User: I have a nanobody of 126 residues designed against a MOSC domain-containing protein from Alphaproteobacteria.

Target: MPQLTALTRFPVKGFGPDRLDRADLKPGHTLPFDRAWAIENGPGDFDPAHPAHVKKKHFLMLAGQTDLAQLQTRCDTAGRGFTTRWPDGESITVALDDAASHGPLFARLETLLGEQVRGALRFAHIPGQALTDIPYPHVSLINAASVRDLETRTGHAIDPIRFRGNLLIDGVEPWAEFDWLGRDIRIGDVKLRGQSRIRRCVATSINPDTARRDIDLPAALMAHYGHADCGIYMSVETSGAVTIGDGVELPGPGQA

Starting nanobody: EVQLQASGGGLVQAGGSLRLSCAASGRTYSLWATAWFRQAPGKEREFVTAIHLSVGYTSYTDSVKGRFTISRDNAKNTVYLEMNSLKPEDTAVYYCATTDDDELLGFEDDDEYTYWGQGTQVTVSS

Co-folded model of the target and the binder:
Amino acid sequence: MPQLTALTRFPVKGFGPDRLDRADLKPGHTLPFDRAWAIENGPGDFDPAHPAHVKKKHFLMLAGQTDLAQLQTRCDTAGRGFTTRWPDGESITVALDDAASHGPLFARLETLLGEQVRGALRFAHIPGQALTDIPYPHVSLINAASVRDLETRTGHAIDPIRFRGNLLIDGVEPWAEFDWLGRDIRIGDVKLRGQSRIRRCVATSINPDTARRDIDLPAALMAHYGHADCGIYMSVETSGAVTIGDGVELPGPGQA
Amino acid sequence: EVQLQASGGGLVQAGGSLRLSCAASGRTYSLWATAWFRQAPGKEREFVTAIHLSVGYTSYTDSVKGRFTISRDNAKNTVYLEMNSLKPEDTAVYYCATTDDDELLGFEDDDEYTYWGQGTQVTVSS
């Protein structure tokens, strides 16, 4: 039976998943606190004498700092407490909006990343639109059967979390989600509309357990399917909560 | 490795039109966004417009809204800039730039783009 099997957000850009049992979805919004924060890697100051050259900020990114893939993360319900769990079992909790609390995390990150750190680390809050480069709020969906089809064709184990999706569904034919563009699905009582396929980048090649690039997933997608897409973006059409185990109602024939 | 070839520039009278092309080669299937920037003589490079290659969202600097249209043809790995109602202040070298980073924070920051074309000159006479 088609159902929601995982629900995930990524509160800090480039960092590991925060798994949820339930989320409130609302038209015009992403998952609560999804990609709400980033970490600057060497901040620049604004120069009023050269405003067109606003100091460029380099943020920690999974593709550039692959060791971040090994961290498990959690964010509290208020979206302020951020906990990282490290491979040695250490947990570090900071308040995202309280710079005085950040030192222990940044010290540990500096040790992990070494020469990849370009300067002082600093959290940045990017209100309203910093979660993604897309101007409309969206939720991403991955079909587990599509990922298993890719595993079969490549002969390589592929954890769906590589695609950093918000909604993981199962019980649907592989790649059926590509037929949902412009159409509605229902998860529990929430209606969502398919918007576009998600083109995949080199960050998906990073193994979340080892932090190594073990398979070139964009190239593998291209070789086997003639495109580098996996998953779809969806817009929330009605308010409501989604919960792991909720049924997924597929588009009917002829839905436009 | 991605390489970009910008073309289509030239000399045009004020009020005229031009169409620029930015053709990508190499690992084009991993690209997220493509932008046009321009640099006039003696000025700093400035953002003109960008397009998200997956969803087709576009962004424009205020001075070109309604006159310029960015579009994509993903099958040809090419992004176009149609420039209408050209003004002398549009005179510049136009550069296309692209990125394969899916954690892009904003379209308008040239630091977000990894690969750059060589530029094509647009000259608008009054």

How does it sit on the target?

Expert: All structures and outcomes here are computed, so talk of binding reflects the quality of a predicted interface, with no experiment behind it. Numbering runs sequentially along each chain, without an antibody scheme.

All three binding loops take part. In CDR1, Arg27 forms a salt bridge with target Asp216, Tyr29 lies against target Pro218, Ala219, Met222 and Ala228, and the Leu31 backbone hydrogen-bonds to target Arg199. In CDR2, His52 and Ser54 hydrogen-bond to target Asp133 and the Arg197 backbone, respectively, while Val55 rests on target Ile134 and Tyr233. In CDR3, Glu103 pairs with target Lys13 and Arg164, Leu105 meets target Lys13 and Phe59, and Leu104 and Phe107 lean on target Asp133.

User: What does Thr28→Ile in CDR1 do in the first round?

Expert: It is predicted to diminish binding, so the starting design remains the incumbent, the best so far. Thr28 only grazes target Arg199, and with isoleucine the nanobody cannot be placed reliably. Such a faint contact does little to explain the loss.

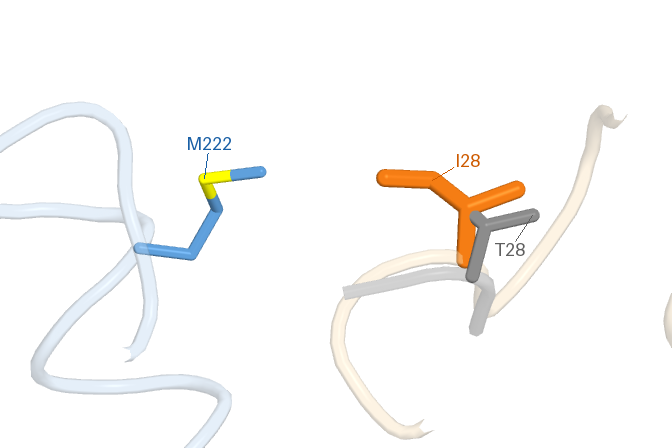
Binder Thr28→Ile near target Met222, with the old side chain gray, the new one orange and target residues blue. Here and below, any dashes link polar atoms that lie close in one sampled model; the text counts only contacts that most of the models share.

User: And Tyr29→Leu, next door?

Expert: The predicted effect is strongly negative, and the edit is dropped. The tyrosine covers a largely nonpolar patch formed by target Pro218, Ala219, Met222 and Ala228, whereas leucine yields no trustworthy binding pose. Being hydrophobic is apparently not enough here.

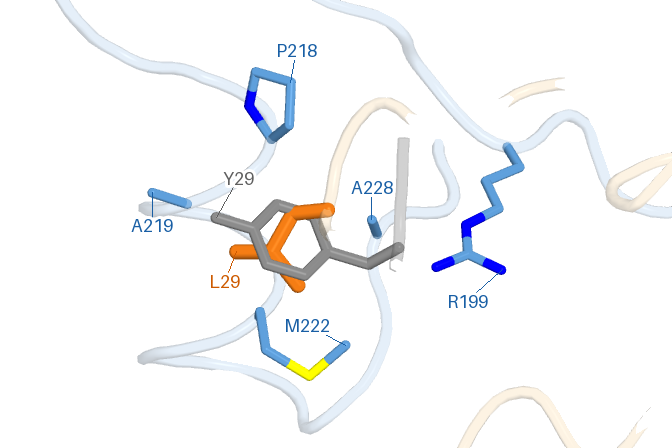
Binder Tyr29→Leu with target Arg199, Pro218, Ala219, Met222 and Ala228.

User: What about Leu31→Gly, His52→Arg, Ser54→Asp and Leu105→Gly together?

Expert: This is expected to be a much weaker binder, and the incumbent stays. The original residues hydrogen-bond to target Arg199, Asp133 and Arg197 and cover target Phe59; afterward, the placement is too uncertain to read contacts. Glycines remove bulk and loosen loops, and the other edits add charges, but no single one can be blamed.

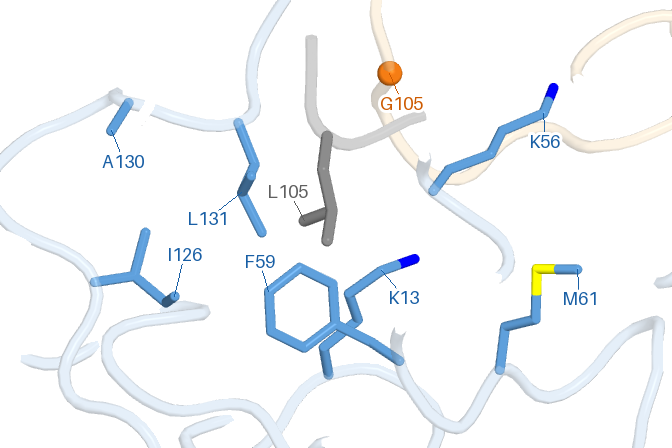
Binder Leu105→Gly with target residues including Lys13, Lys56, Phe59 and Met61.

User: How does Val55→Ile in CDR2 fare?

Expert: Predicted binding is essentially unchanged, so valine stays. Isoleucine keeps the contacts with target Ile134 and Tyr233 and also reaches target Ser196. There seems to be room for another carbon, but no reward for it.

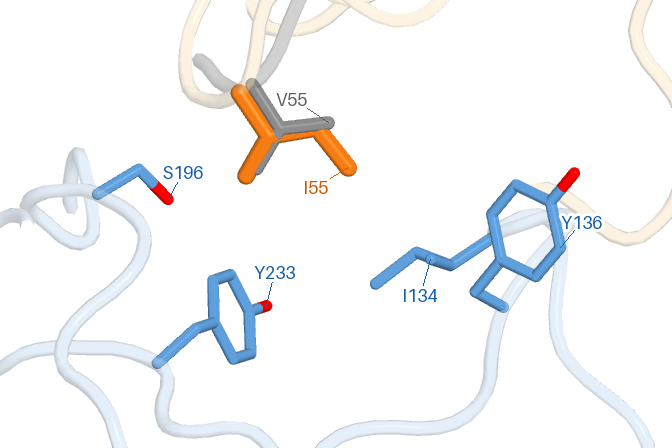
Binder Val55→Ile with target Ile134, Tyr136, Ser196 and Tyr233.

User: And Phe107→Lys in CDR3?

Expert: The predicted effect is about neutral, and the edit is not kept. Phenylalanine leans on target Asp133, while lysine finds no lasting partner, despite its opposite charge to aspartate. The ring's contact probably contributes little.

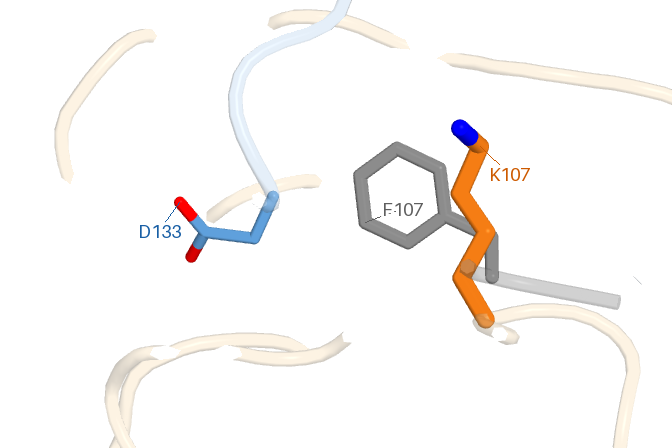
Binder Phe107→Lys with target Asp133.

User: What happens with Trp32→Gln in CDR1?

Expert: It is predicted to boost binding, and this design becomes the incumbent. Tryptophan merely brushes target Asp133, Ile198, Arg199, Cys201 and Tyr233. Glutamine hydrogen-bonds to the target's Arg199 backbone. A flexible amide that satisfies a backbone group likely suits this spot better than a large, loosely seated ring.

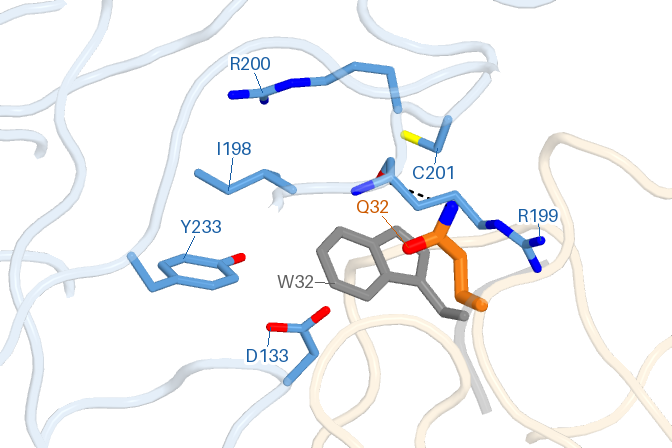
Binder Trp32→Gln with target residues including Asp133, Arg199, Cys201 and Tyr233.

User: Next is a round within CDR3: Asp100→Lys, Leu105→Thr, Phe107→Gly and Asp109→Leu.

Expert: The combination is expected to hurt and is set aside. The nanobody shifts, and position 100 still only skims target Cys201 and Val202. Thr105 retains target Lys13 and Phe59 but gives up leucine's contacts with target Val54, Lys56 and Leu131. Gly107 loses target Pro135, and Leu109 meets target Lys56 instead of Lys55. Binder Asp101 also loses its salt bridge to target Lys56. Less packing and less negative charge beside these lysines may both matter.

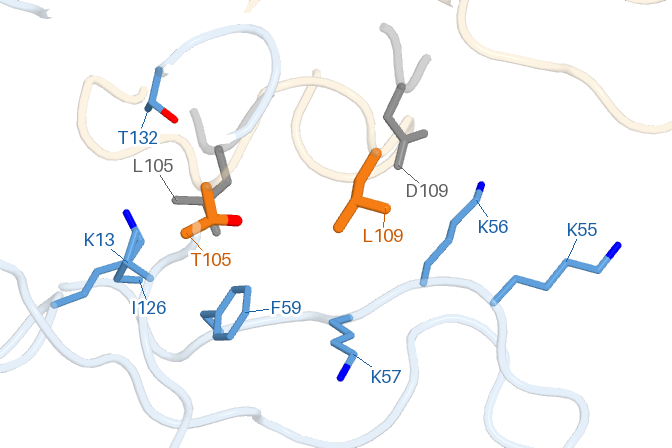
Binder Leu105→Thr and Asp109→Leu with target residues including Lys13, Lys55, Lys56 and Phe59.

User: What about Gln32→Thr?

Expert: Its predicted effect is negative, so glutamine stays. The hydrogen bond to the target's Arg199 backbone fades to a glancing touch, and binder His52 and Asp101 lose packing against target Ile134 and Lys56, respectively. Threonine is polar too, but probably too short to make glutamine's bond.

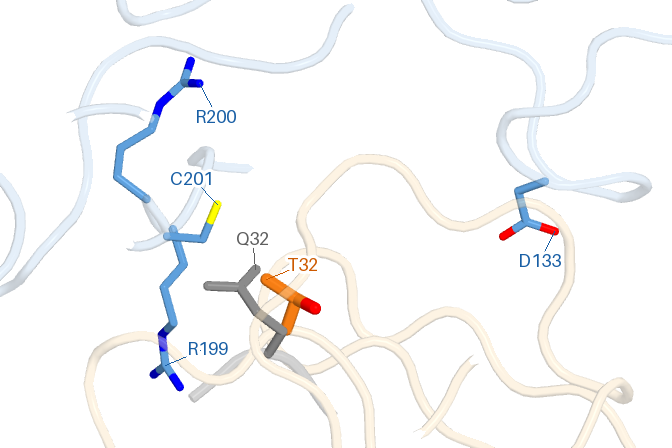
Binder Gln32→Thr with target Asp133, Arg199, Arg200 and Cys201.

User: And Val55→Thr?

Expert: That edit is expected to help, and it joins Gln32 in the incumbent. Valine here touches target Ile134, Tyr136 and Tyr233, while threonine keeps only Tyr233, and binder Asp111 loses contact with target Lys57. The contacts don't explain the gain. Threonine resembles valine with a hydroxyl replacing a methyl, which might suit a partly exposed site.

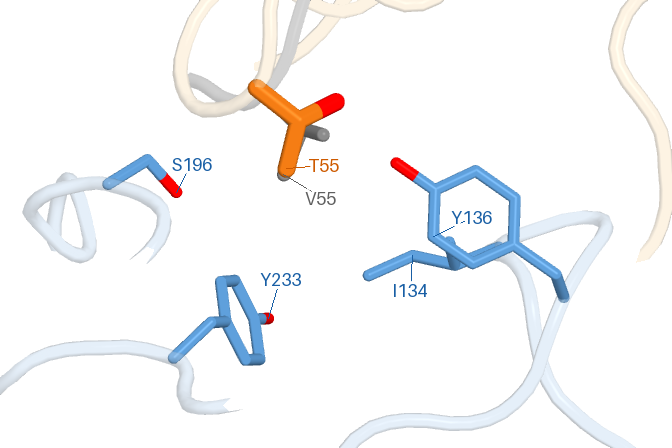
Binder Val55→Thr with target Ile134, Tyr136, Ser196 and Tyr233.

User: How does Arg27→Asp in CDR1 turn out?

Expert: A weaker binder is expected, and arginine is retained. Its salt bridge to target Asp216 disappears, with no steady contact in its place, and binder Ser54 stops packing against target Arg199. A short, negative side chain is presumably a poor partner for another aspartate.

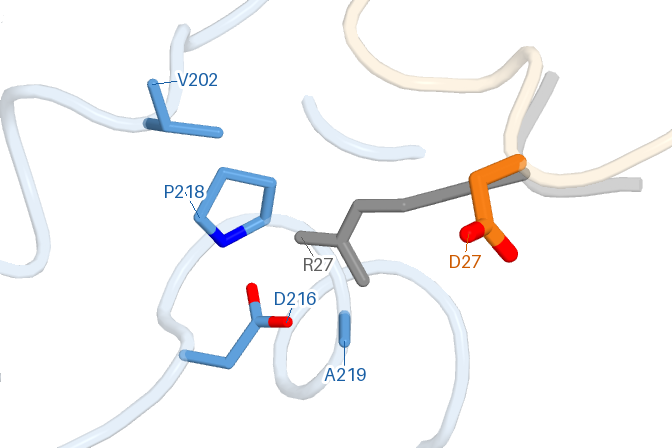
Binder Arg27→Asp with target Val202, Asp216, Pro218 and Ala219.

User: Now take Gln32→Trp, Leu53→Trp, Thr55→Leu and Phe107→Ile.

Expert: Together they are predicted to diminish binding sharply, and none is kept. Trp32 rests on target Tyr233, sacrificing glutamine's bond to the Arg199 backbone and its contact with Cys201. Trp53 lies against target Arg199 as leucine does, Leu55 adds target Ile134, and Ile107 trades target Pro135 for Asp133. Binder Glu103 gains a salt bridge to target Arg35, while Asp111 loses one to target Lys55. Undoing the favorable Gln32 probably contributes, though this round cannot apportion the loss.

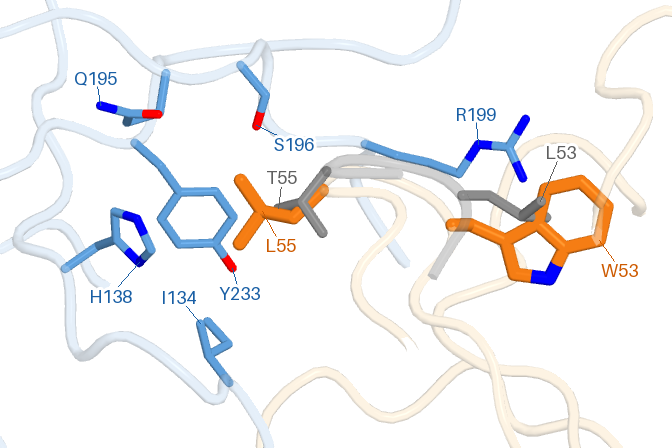
Binder Thr55→Leu and Leu53→Trp with target residues including Ile134, Arg199 and Tyr233.

User: What of Leu31→Gly, Asp100→Gly, Asp101→Ser and Leu105→Gln?

Expert: The predicted effect is heavily negative, leaving the incumbent in place. The pose moves, and binder positions 28, 29 and 31 all lose their backbone hydrogen bonds to target Arg199. Gly100 remains marginal, Ser101 cannot keep the salt bridge to target Lys56, and Gln105 holds target Lys13, Phe59 and Met61 but releases Val54 and Lys56. Binder Asn77 gains a bond to target Arg199, evidently too little compensation. A loosened CDR1 is one plausible cause.

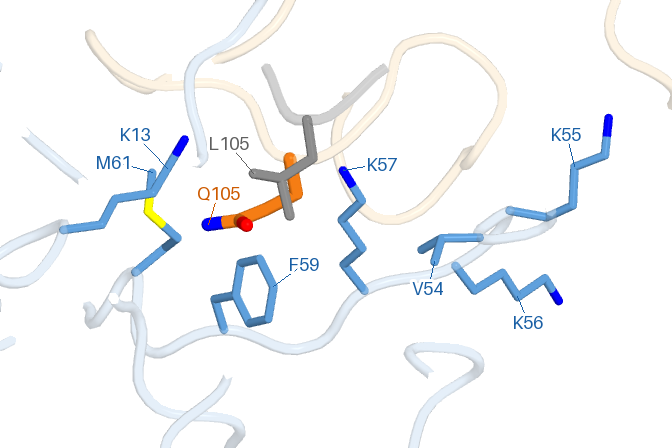
Binder Leu105→Gln with target residues including Lys13, Val54, Lys56, Phe59 and Met61.

User: What does Tyr29→Ile do?

Expert: It is expected to hurt, so tyrosine stays. Isoleucine preserves the backbone bond to target Arg199 and the contacts with Pro218, Ala219 and Met222, but misses Ala228. The nanobody shifts, gaining some bonds while losing those from binder Leu31 to target Arg199 and binder Asp101 to target Lys56. Like leucine, isoleucine may be too short to span the patch.

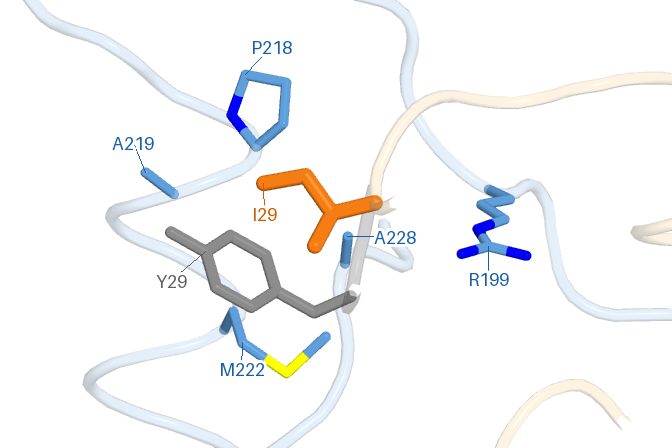
Binder Tyr29→Ile with target Arg199, Pro218, Ala219, Met222 and Ala228.

User: And Ser54→Leu in CDR2?

Expert: Expect a far weaker binder; the edit is discarded. In the incumbent, serine hydrogen-bonds to the target's Arg199 backbone. Leucine presses against target Ile198 and Arg199 but has no hydroxyl for that bond. The pose changes, and despite new salt bridges from CDR3, binder Thr28 loses its bond to target Arg199 and Thr55 leaves target Tyr233. This site appears to need a small hydrogen-bond donor.

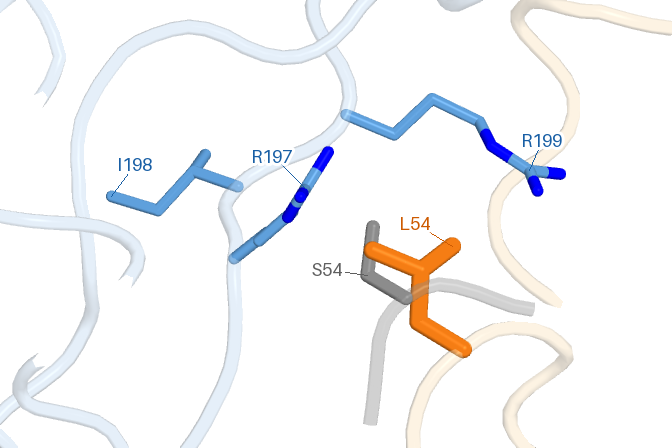
Binder Ser54→Leu with target Arg197, Ile198 and Arg199.

User: How about Asp100→Glu, Glu103→Ile, Leu104→Phe and Leu105→Ile, all in CDR3?

Expert: The predicted effect is positive, and all four enter the incumbent. Asp100 hardly touches target Cys201, whereas Glu100 packs against target Val202 and forms a backbone-to-backbone hydrogen bond with it. The others lose contacts: Ile103 gives up target Met61 and Leu62, Phe104 leaves target Asp133 and just grazes Arg35, and Ile105 keeps only target Phe59.

The pose also shifts. Binder Asp109 gains a hydrogen bond to target His58 and the Ser54 backbone gains one to target Ser196, while Asp101 loses its salt bridge to target Lys56. The benefit may come from reseating the whole loop, so no single edit earns the credit.

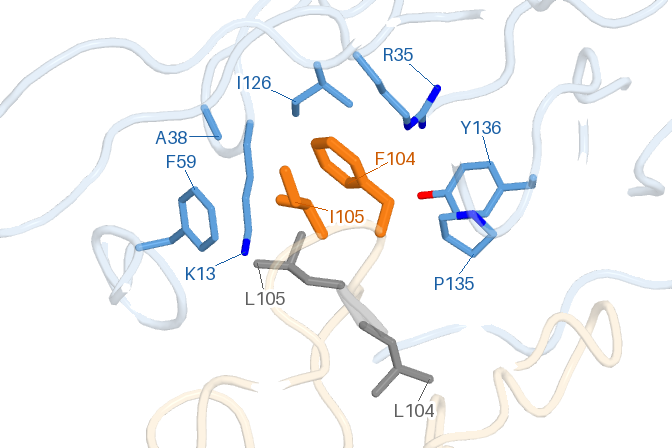
Binder Leu105→Ile and Leu104→Phe with target residues including Lys13, Arg35, Phe59 and Pro135.

User: And Tyr29→Phe?

Expert: It is predicted to diminish binding, so the incumbent holds. Phenylalanine keeps the backbone bond to target Arg199 and covers the same patch, and binder Thr55 even gains target Tyr136. The missing hydroxyl seems to matter, but the contacts don't show why.

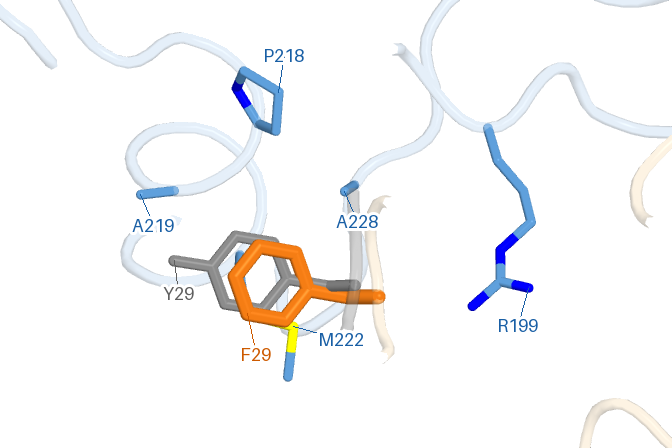
Binder Tyr29→Phe with target Arg199, Pro218, Ala219, Met222 and Ala228.

User: Which design is best overall?

Expert: The one carrying Trp32→Gln, Val55→Thr, Asp100→Glu, Glu103→Ile, Leu104→Phe and Leu105→Ile. It is expected to be a much stronger binder than the start, and its interface is predicted with confidence.

Final nanobody: EVQLQASGGGLVQAGGSLRLSCAASGRTYSLQATAWFRQAPGKEREFVTAIHLSTGYTSYTDSVKGRFTISRDNAKNTVYLEMNSLKPEDTAVYYCATTEDDIFIGFEDDDEYTYWGQGTQVTVSS

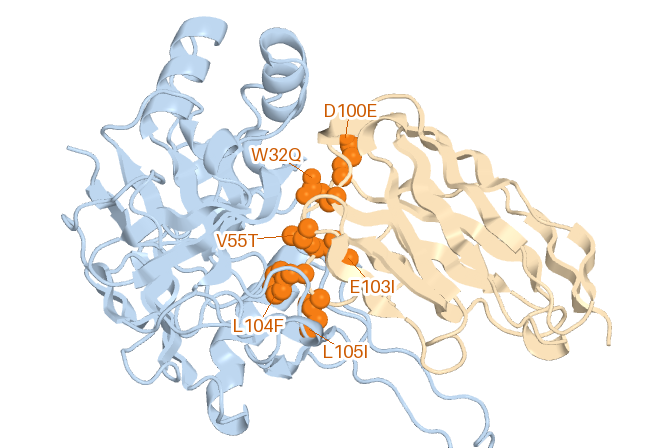
The whole final complex, with the target pale blue, the binder pale orange and side chains that differ from the start as orange spheres.

User: So what does this target want from a binder?

Expert: The predictions favor a hydrogen-bond network around target Arg199, made by the binder's backbone at positions 28 and 29, a long amide at 32 and a small hydroxyl at 54. Beside it, they favor Tyr29 across the patch from target Pro218 to Ala228, and Arg27 facing target Asp216. Threonine is preferred at 55, against target Tyr233.

In CDR3, the favored arrangement puts Glu100 on target Val202 and nonpolar Ile105 on target Phe59. An acidic stretch meets the target's basic surface: binder Asp109 bonds to His58, Asp110 pairs with Lys56, Asp111 with Arg118, and Glu112 with Lys13. These CDR3 features are supported only as a group.

The predictions argue against replacing Tyr29, even with phenylalanine, and against isoleucine at 28, aspartate at 27, tryptophan or threonine at 32, and leucine at 54. Every combination that introduces glycine also fares worse, although none isolates it. Well-placed polar groups appear to count for more here than added hydrophobic bulk.